Substitutions in a minibinder against RNA polymerase sigma factor SigM

The target was RNA polymerase sigma factor SigM from Bacillota.

Target sequence: MEDLSSIYQSSADEVKRFLICLTSNVDLAEELTQETFYQAVKSIHRYNGECKISVWLCQIAKHTYYNYLKKEKNNHNASVENMMQMGLDIPSNKELPDVTVIKRSTLISIHKEIHRLQEPYRGIFLLRVSLQLSFKEIGEIFDKSENWARVTYYRAKLKLSERIDPHEL

Starting minibinder sequence: DIEALTRLLLAFREGFIRYRARKIEAARHDPRLSRREQQREIDRLRRRHAAVMEALEEALEGLARAAQ

Folding the sequences together gives this model.
Amino acid sequence: MEDLSSIYQSSADEVKRFLICLTSNVDLAEELTQETFYQAVKSIHRYNGECKISVWLCQIAKHTYYNYLKKEKNNHNASVENMMQMGLDIPSNKELPDVTVIKRSTLISIHKEIHRLQEPYRGIFLLRVSLQLSFKEIGEIFDKSENWARVTYYRAKLKLSERIDPHEL
Amino acid sequence: DIEALTRLLLAFREGFIRYRARKIEAARHDPRLSRREQQREIDRLRRRHAAVMEALEEALEGLARAAQ
């Protein structure tokens, strides 16, 4: 039989990775992961088996994240730039390897344009390219069709290509 | 699948017990907080964690009834 501690850790890691992808903030993702599990427990009766449990947990995580964004509109309008810096090093005047600075500057520029996308385009783009979720899975997470997810993803790509070299997408 | 959901919730319970213990210990030793502030945080965490445990036990009871 599967180890219960191992099952919990695997599910928590999946939700946390999903939320890191959406938030670009490891500490926030951890807090939202715990809120996600709490909400899952409270709504377990609504799980009907139409999708995998992992997808259902990500549906709850997406709702938890969007509720967080709604609350933060009043308090952290400048936090968008702080979220962009998560996972990226800001070049230090103390150490500037030429190759590293060039690559980080390019990555920061691309990351900035992705961050500027409105939801759900930003989230769907990141879920597709960073977590490699299928369009079916993305559709299920958003309570939409696979085709909706595919179209929305390609519209996100189009919006990015208007600001970034298209062959880099 | 009631059996899969029950196993998932039992796994959540086991992991949550460890998680809450870690959070309480972190608050107890947080050097950024005074002893009074540490105790307030511990009390807040215990209330939140008790609510989660209560909801979890109710969900498990509901699944057990549905399996009969």

All structures and outcomes here were computed, so each verdict reflects a prediction and not a laboratory measurement.

Step 1 made the substitution Y19T in helix 1 of the binder, where Tyr19 rested against target Gln34. Predicted binding was essentially unchanged, and the starting design remained the parent, the design on which the next variant was built. The shorter threonine lost the Gln34 contact and only grazed target Tyr8, which suggested that the tyrosine's packing contributed little in this background.

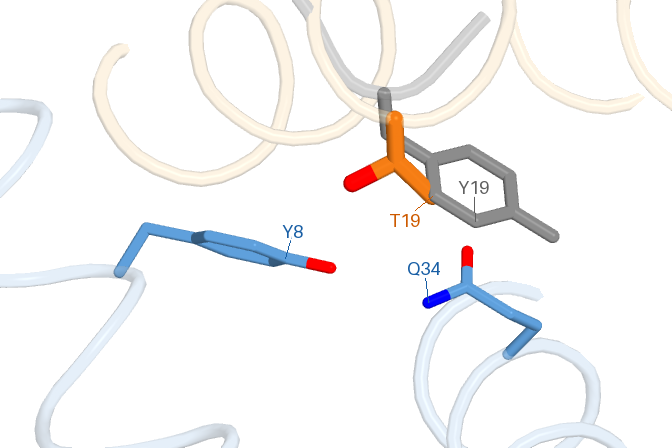
Y19T beside target Tyr8 and Gln34, with the old side chain in gray, the new one in orange and target residues in blue. The close-ups each come from a single predicted structure, whose polar contacts are dashed; a bond that most other predictions lack is treated as absent in the text.

Step 2 combined F12V+G15L in helix 1. Binder Phe12 lay against target Tyr8, Phe37 and Val41, while Gly15 made marginal contact with the same tyrosine. The pair was computed to be unfavorable and was dropped. The variant could not be placed reliably on the target. Valine may have underfilled the hydrophobic site, or leucine may have crowded Tyr8, but the two effects were not separated.

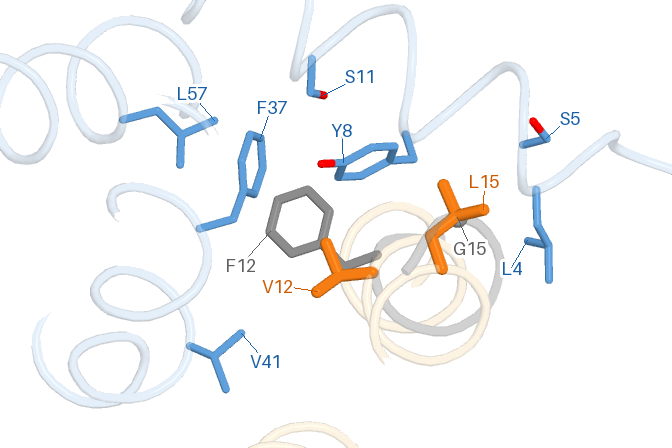
F12V+G15L among target residues including Tyr8, Phe37 and Val41.

In step 3, L8F+R18N altered two helix 1 residues: Leu8, which contacted target Ile53, and Arg18, which hydrogen-bonded to target Ser5. Predicted binding was weaker, and the parent was kept. No dependable binding geometry emerged. A rigid ring might fit poorly in the leucine's place, and asparagine might be too short to reach the serine; either could account for the result.

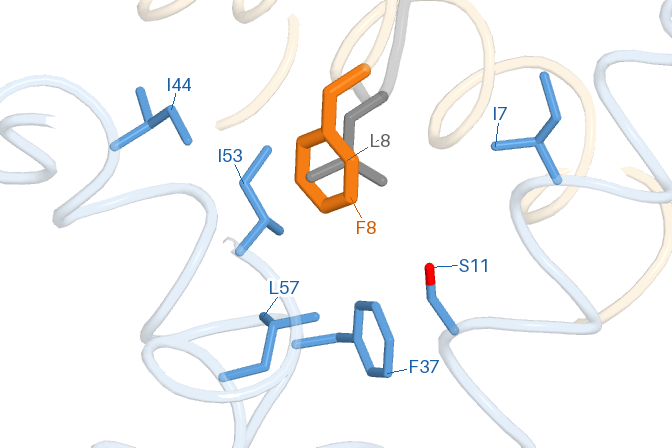
L8F with surrounding target residues, including Phe37, Ile44 and Ile53.

Step 4 introduced A11W at a helix 1 alanine nestled against target Leu4, Ile7 and Tyr8. The substitution was computed to be unfavorable and was not retained. The position of the binder became uncertain, plausibly because a space suited to a methyl group could not take an indole ring without pushing the helices apart.

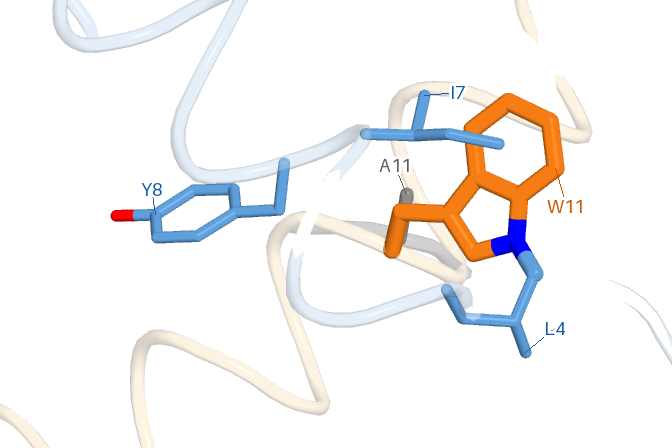
A11W next to target Leu4, Ile7 and Tyr8.

Step 5, K23M, replaced the helix 1 lysine that formed a salt bridge with target Glu31. The variant had weaker predicted binding, so the starting design again stood. Its contacts could not be assigned with confidence. Methionine preserves much of lysine's length but has no charge, which pointed to the lost ion pair as the likely cost.

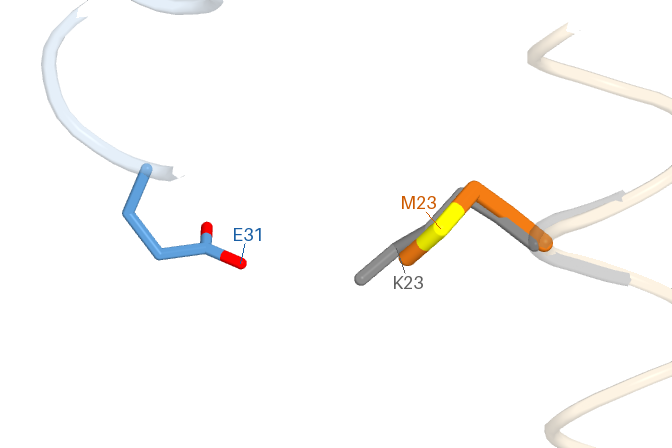
K23M near target Glu31, with the variant superimposed on the parent's pose.

Step 6 tested A4M near the start of helix 1, where alanine had no consistent contact with the target. Predicted binding was stronger, and this variant became the parent. Met4 reached target Tyr47, and binder Leu9 gained a contact with target Val41. The long, flexible side chain probably extended the hydrophobic interface to an aromatic surface beyond alanine's reach.

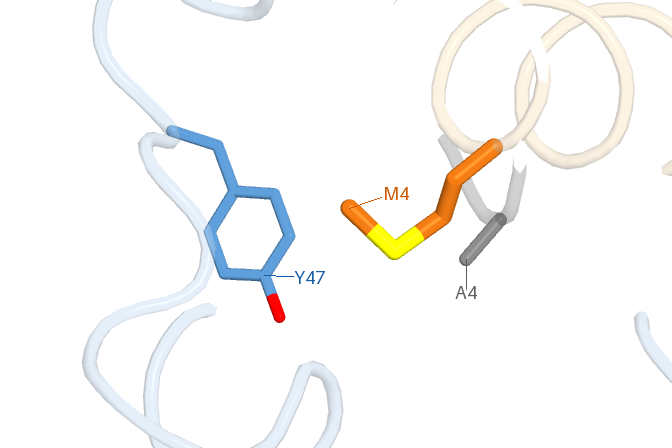
A4M alongside target Tyr47.

Step 7 applied A11P to the new parent, changing the alanine that had faced target Leu4, Ile7 and Tyr8 in the starting complex. The substitution was computed to be strongly unfavorable and was discarded. No reliable complex was obtained. Proline lacks the amide hydrogen needed for helical hydrogen bonding, so it probably distorted helix 1, which carried most of the binder's contacts.

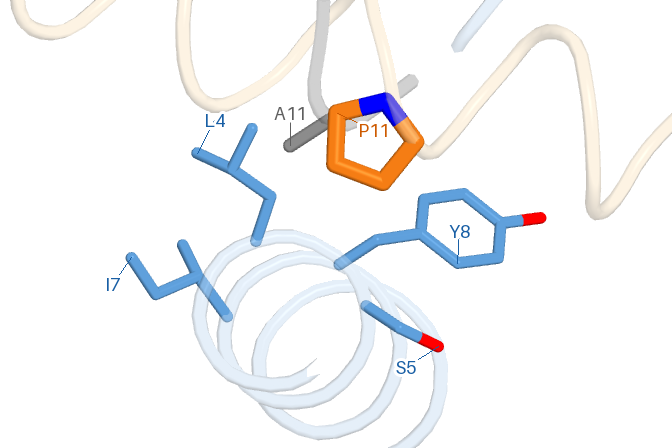
A11P with target Leu4, Ser5, Ile7 and Tyr8.

In step 8, M4F+R48W changed one residue in each binder helix. Met4 contacted target Tyr47, and Arg48 in helix 2 formed a salt bridge with target Glu35. Predicted binding weakened, and both parent residues were kept. The modelled arrangement was too uncertain to interpret. Tryptophan could not supply the charge for the salt bridge, and phenylalanine may have adapted less readily than methionine, although neither was tested alone.

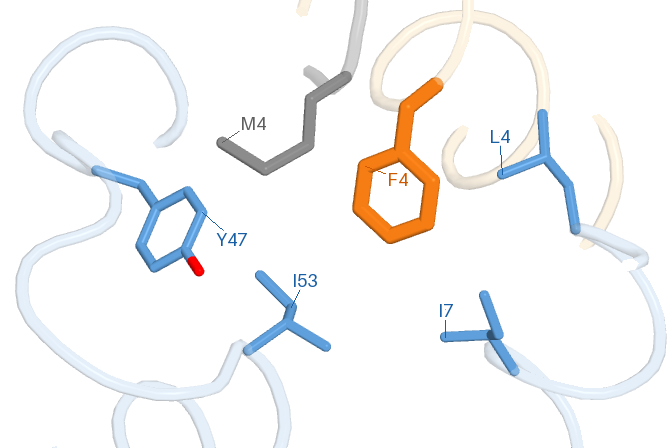
M4F among target Leu4, Ile7, Tyr47 and Ile53.

Step 9, F12M+Y19R, exchanged two aromatic residues of helix 1. Phe12 sat against target Tyr8, Phe37 and Val41, and Tyr19 against target Gln34. Predicted binding was much weaker, and the parent stayed in place. The variant had no well-defined position on the target. Both variants lacking Phe12 had fared poorly, whereas Tyr19 had tolerated threonine, consistent with a need for the ring at position 12. A separate penalty from Arg19 could not be excluded.

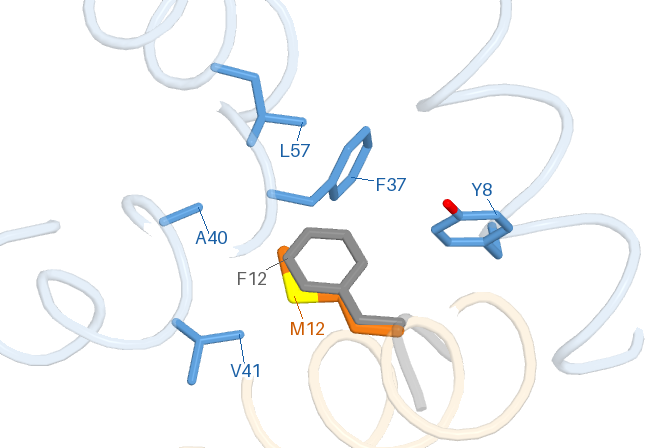
F12M facing target Tyr8, Phe37, Ala40, Val41 and Leu57.

Step 10 reversed a charge in helix 1 with R7E, at an arginine that leaned on target Met1. This was computed to be unfavorable, so Arg7 was retained. The glutamate lost that contact and only brushed target Leu4 and Ile7. Its shorter chain presumably offered less nonpolar surface, and its negative charge may have been poorly suited to the acidic amino-terminal stretch of the target.

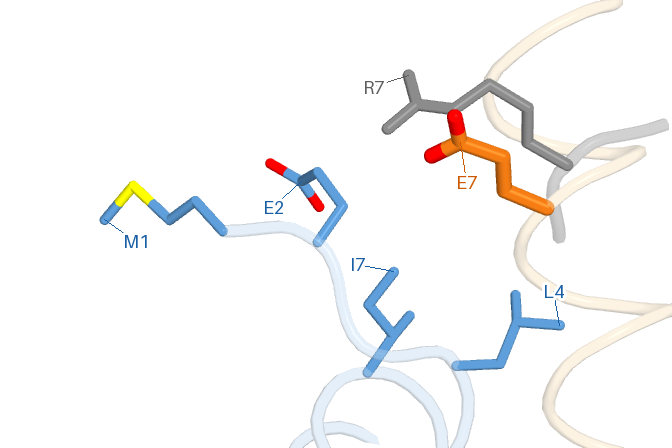
R7E near target Met1, Glu2, Leu4 and Ile7.

Step 11 made R22W farther along helix 1, where Arg22 was in only slight contact with target Glu30. Binding was predicted to be weaker, and the substitution was set aside. The tryptophan's contacts could not be established. So light an original contact did not readily explain the loss, though a positive charge near target Glu30 and Glu31 may have helped without close packing.

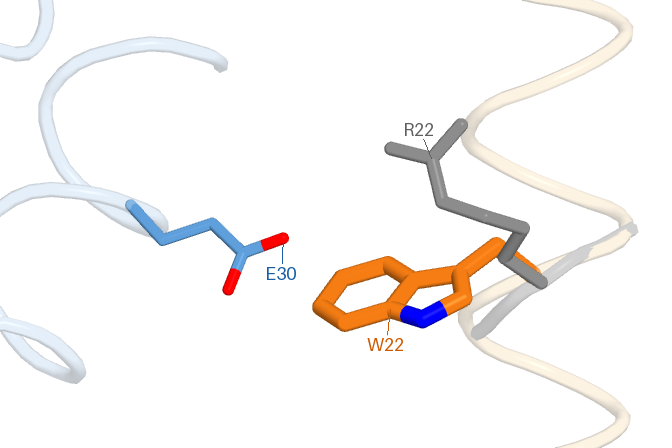
R22W beside target Glu30, with the variant overlaid on the parent's pose.

Step 12 placed D1L at the binder's amino terminus, a loop position with no persistent target contact. The change was computed to be favorable and was carried forward with A4M. Leu1 settled against target Tyr47. As at position 4, a larger hydrophobic side chain appeared to put a previously idle position to use at this end of the interface.

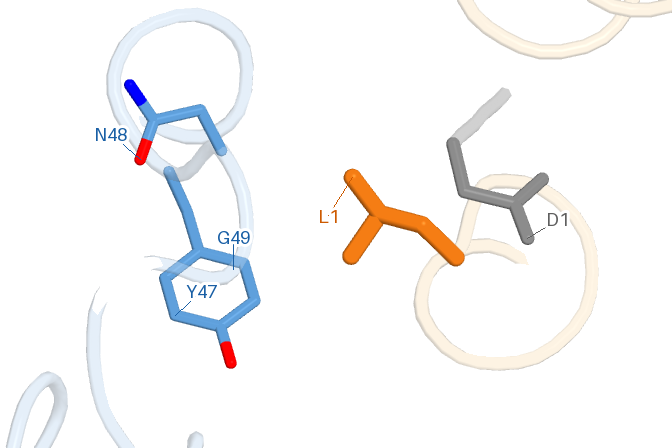
D1L beside target loop residues Tyr47, Asn48 and Gly49.

In step 13, G15D added a side chain to the helix 1 glycine that just skimmed target Tyr8. Predicted binding strengthened, making this variant the parent. Asp15 both lay against Tyr8 and hydrogen-bonded to it. Elsewhere, binder Arg7 lost a contact with target Ile7, and binder Leu10 and Ala11 lost theirs with target Leu4. The new interaction apparently outweighed these losses. A carboxylate can accept a hydrogen bond from a tyrosine hydroxyl, which the leucine tried here alongside F12V could not have done.

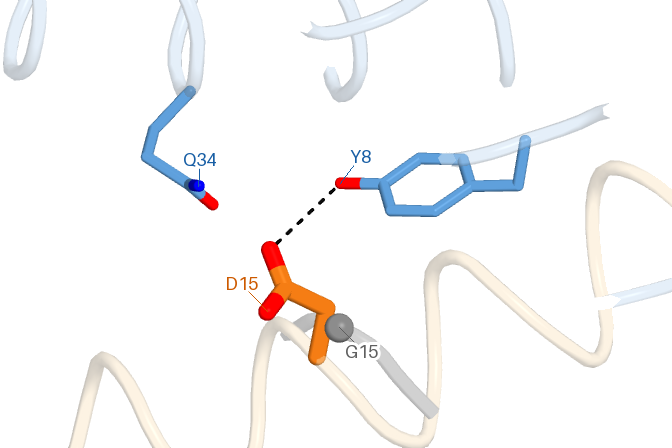
G15D with target Tyr8 and Gln34.

Step 14 combined L9R+L56F. Binder Leu9 in helix 1 contacted target Ile44, and Leu56 in helix 2 contacted target Val41. The combination was computed to be highly unfavorable, and both leucines were kept. The prediction gave no trustworthy placement for this variant. Arginine may have buried a charge against a nonpolar surface, and phenylalanine may have crowded the neighboring site, but their shares of the loss were unknown.

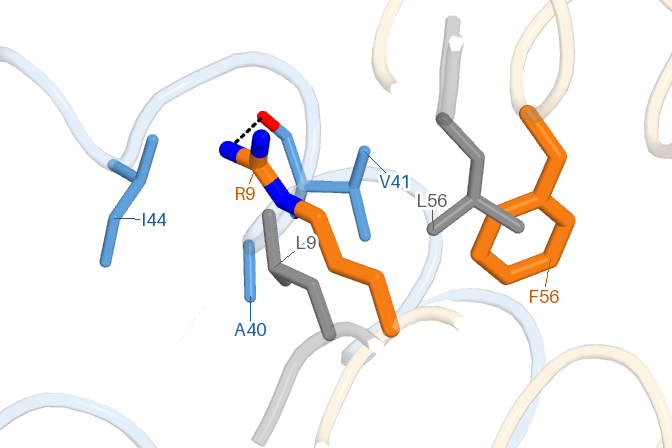
L9R+L56F opposite target Ala40, Val41 and Ile44.

Step 15 introduced L8Y in helix 1, where the leucine of the current parent lay against target Tyr8. Predicted binding was far weaker, and the variant was rejected. Its interface could not be modelled with confidence. Both aromatic replacements of binder Leu8 had now appeared in unfavorable variants, this time with no accompanying substitution. The site probably lacked room for a ring, and burial of a hydroxyl may have added to the cost.

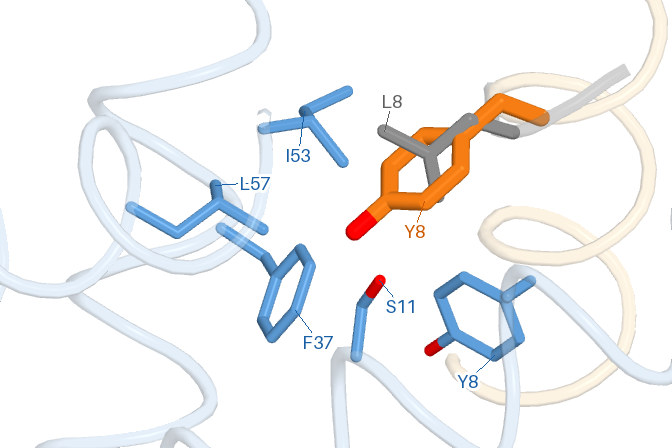
Binder L8Y amid target Tyr8, Ser11, Phe37, Ile53 and Leu57.

Step 16 shortened two side chains with A11G+L33A. Ala11 in helix 1 contacted target Tyr8, while Leu33 in the binder's loop had no stable target contact. The pair was computed to be favorable, and both substitutions entered the parent. Gly11 kept only a faint contact with Tyr8, and Ala33 still did not engage the target, but binder Leu8 gained a contact with target Phe37 and binder Phe12 with target Tyr38. Removing the methyl group may have let helix 1 settle closer, in keeping with the poor result for tryptophan at position 11. The gain could not, however, be assigned to either substitution alone.

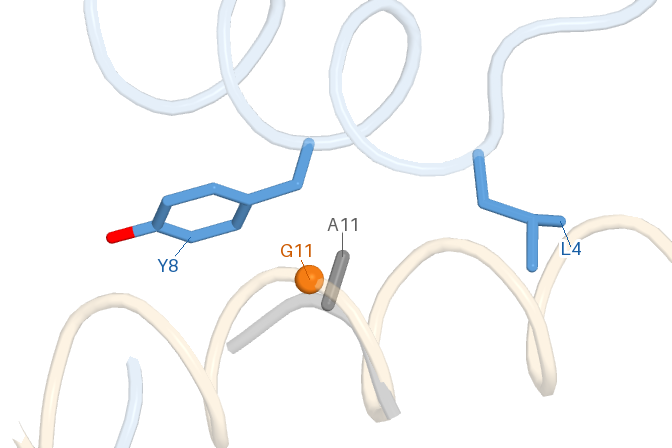
A11G next to target Leu4 and Tyr8.

Step 17 tested L5Y at a helix 1 leucine lying against target Ile44 and Tyr47. Predicted binding fell sharply, and the parent was retained. The tyrosine contacted the same two residues, while binder Leu8 lost its contact with target Ile53. The larger ring may have displaced the helix, although this modest change in contacts did not fully explain so large an effect.

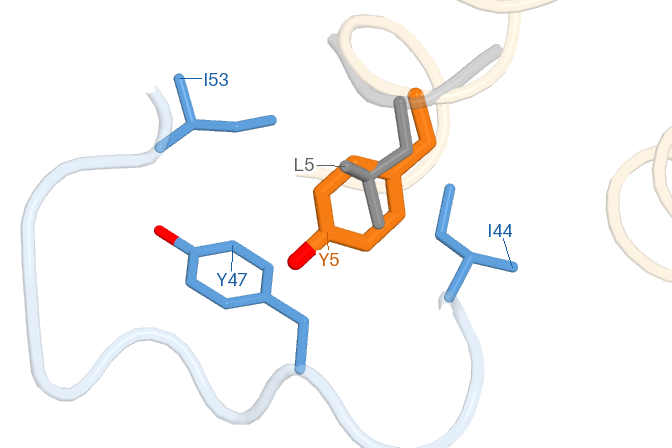
L5Y with target Ile44, Tyr47 and Ile53.

The highest-ranked design was the variant from step 16, carrying D1L+A4M+A11G+G15D+L33A. Its predicted binding was much stronger than that of the starting design, and its interface was modelled with confidence.

Final minibinder sequence: LIEMLTRLLLGFREDFIRYRARKIEAARHDPRASRREQQREIDRLRRRHAAVMEALEEALEGLARAAQ

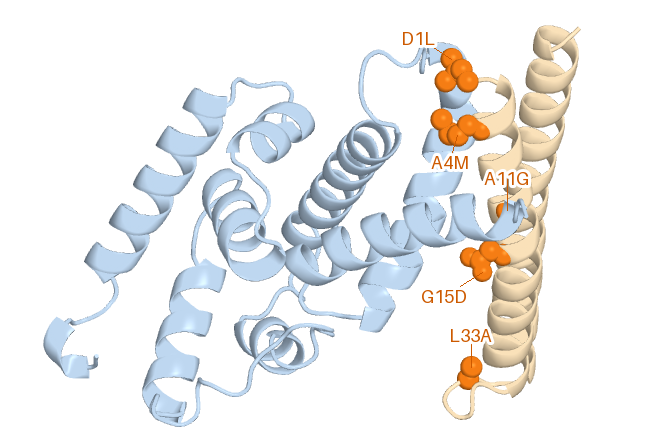
The final complex, with the target in pale blue, the binder in pale orange and side chains that differ from the start as orange spheres.

Overall, the predictions favored a binder with a closely fitted hydrophobic face on helix 1. In the final model, binder Leu1 met target Tyr47 and Asn48, Met4 met target Ile53, and Leu5 and Leu9 covered target Ile44. Binder Leu8 fitted among target Tyr8, Phe37 and Ile53, and the ring of Phe12 among target Tyr8, Phe37, Tyr38 and Val41. From helix 2, Val52 and Leu56 added contacts with target Tyr38 and Val41, respectively. The preferred pattern was thus nonaromatic hydrophobic side chains at binder positions 1, 4, 5, 8 and 9, phenylalanine at 12 and a very small residue at 11, although the evidence at 9 and 12, and for glycine at 11, came only from paired substitutions.

Beyond this patch, the predictions favored polar complementarity. Binder Asp15 hydrogen-bonded to target Tyr8 and Gln34, and binder Arg22, Lys23 and Arg48 paired with target Glu30, Glu31 and Glu35, respectively. Binder Tyr19 contacted target Glu31 and Gln34, but had been replaceable by threonine in the starting design. The predictions argued against tyrosine at binder positions 5 and 8, tryptophan or proline at 11, glutamate at 7, and hydrophobic replacements for the basic residues facing the target's glutamates.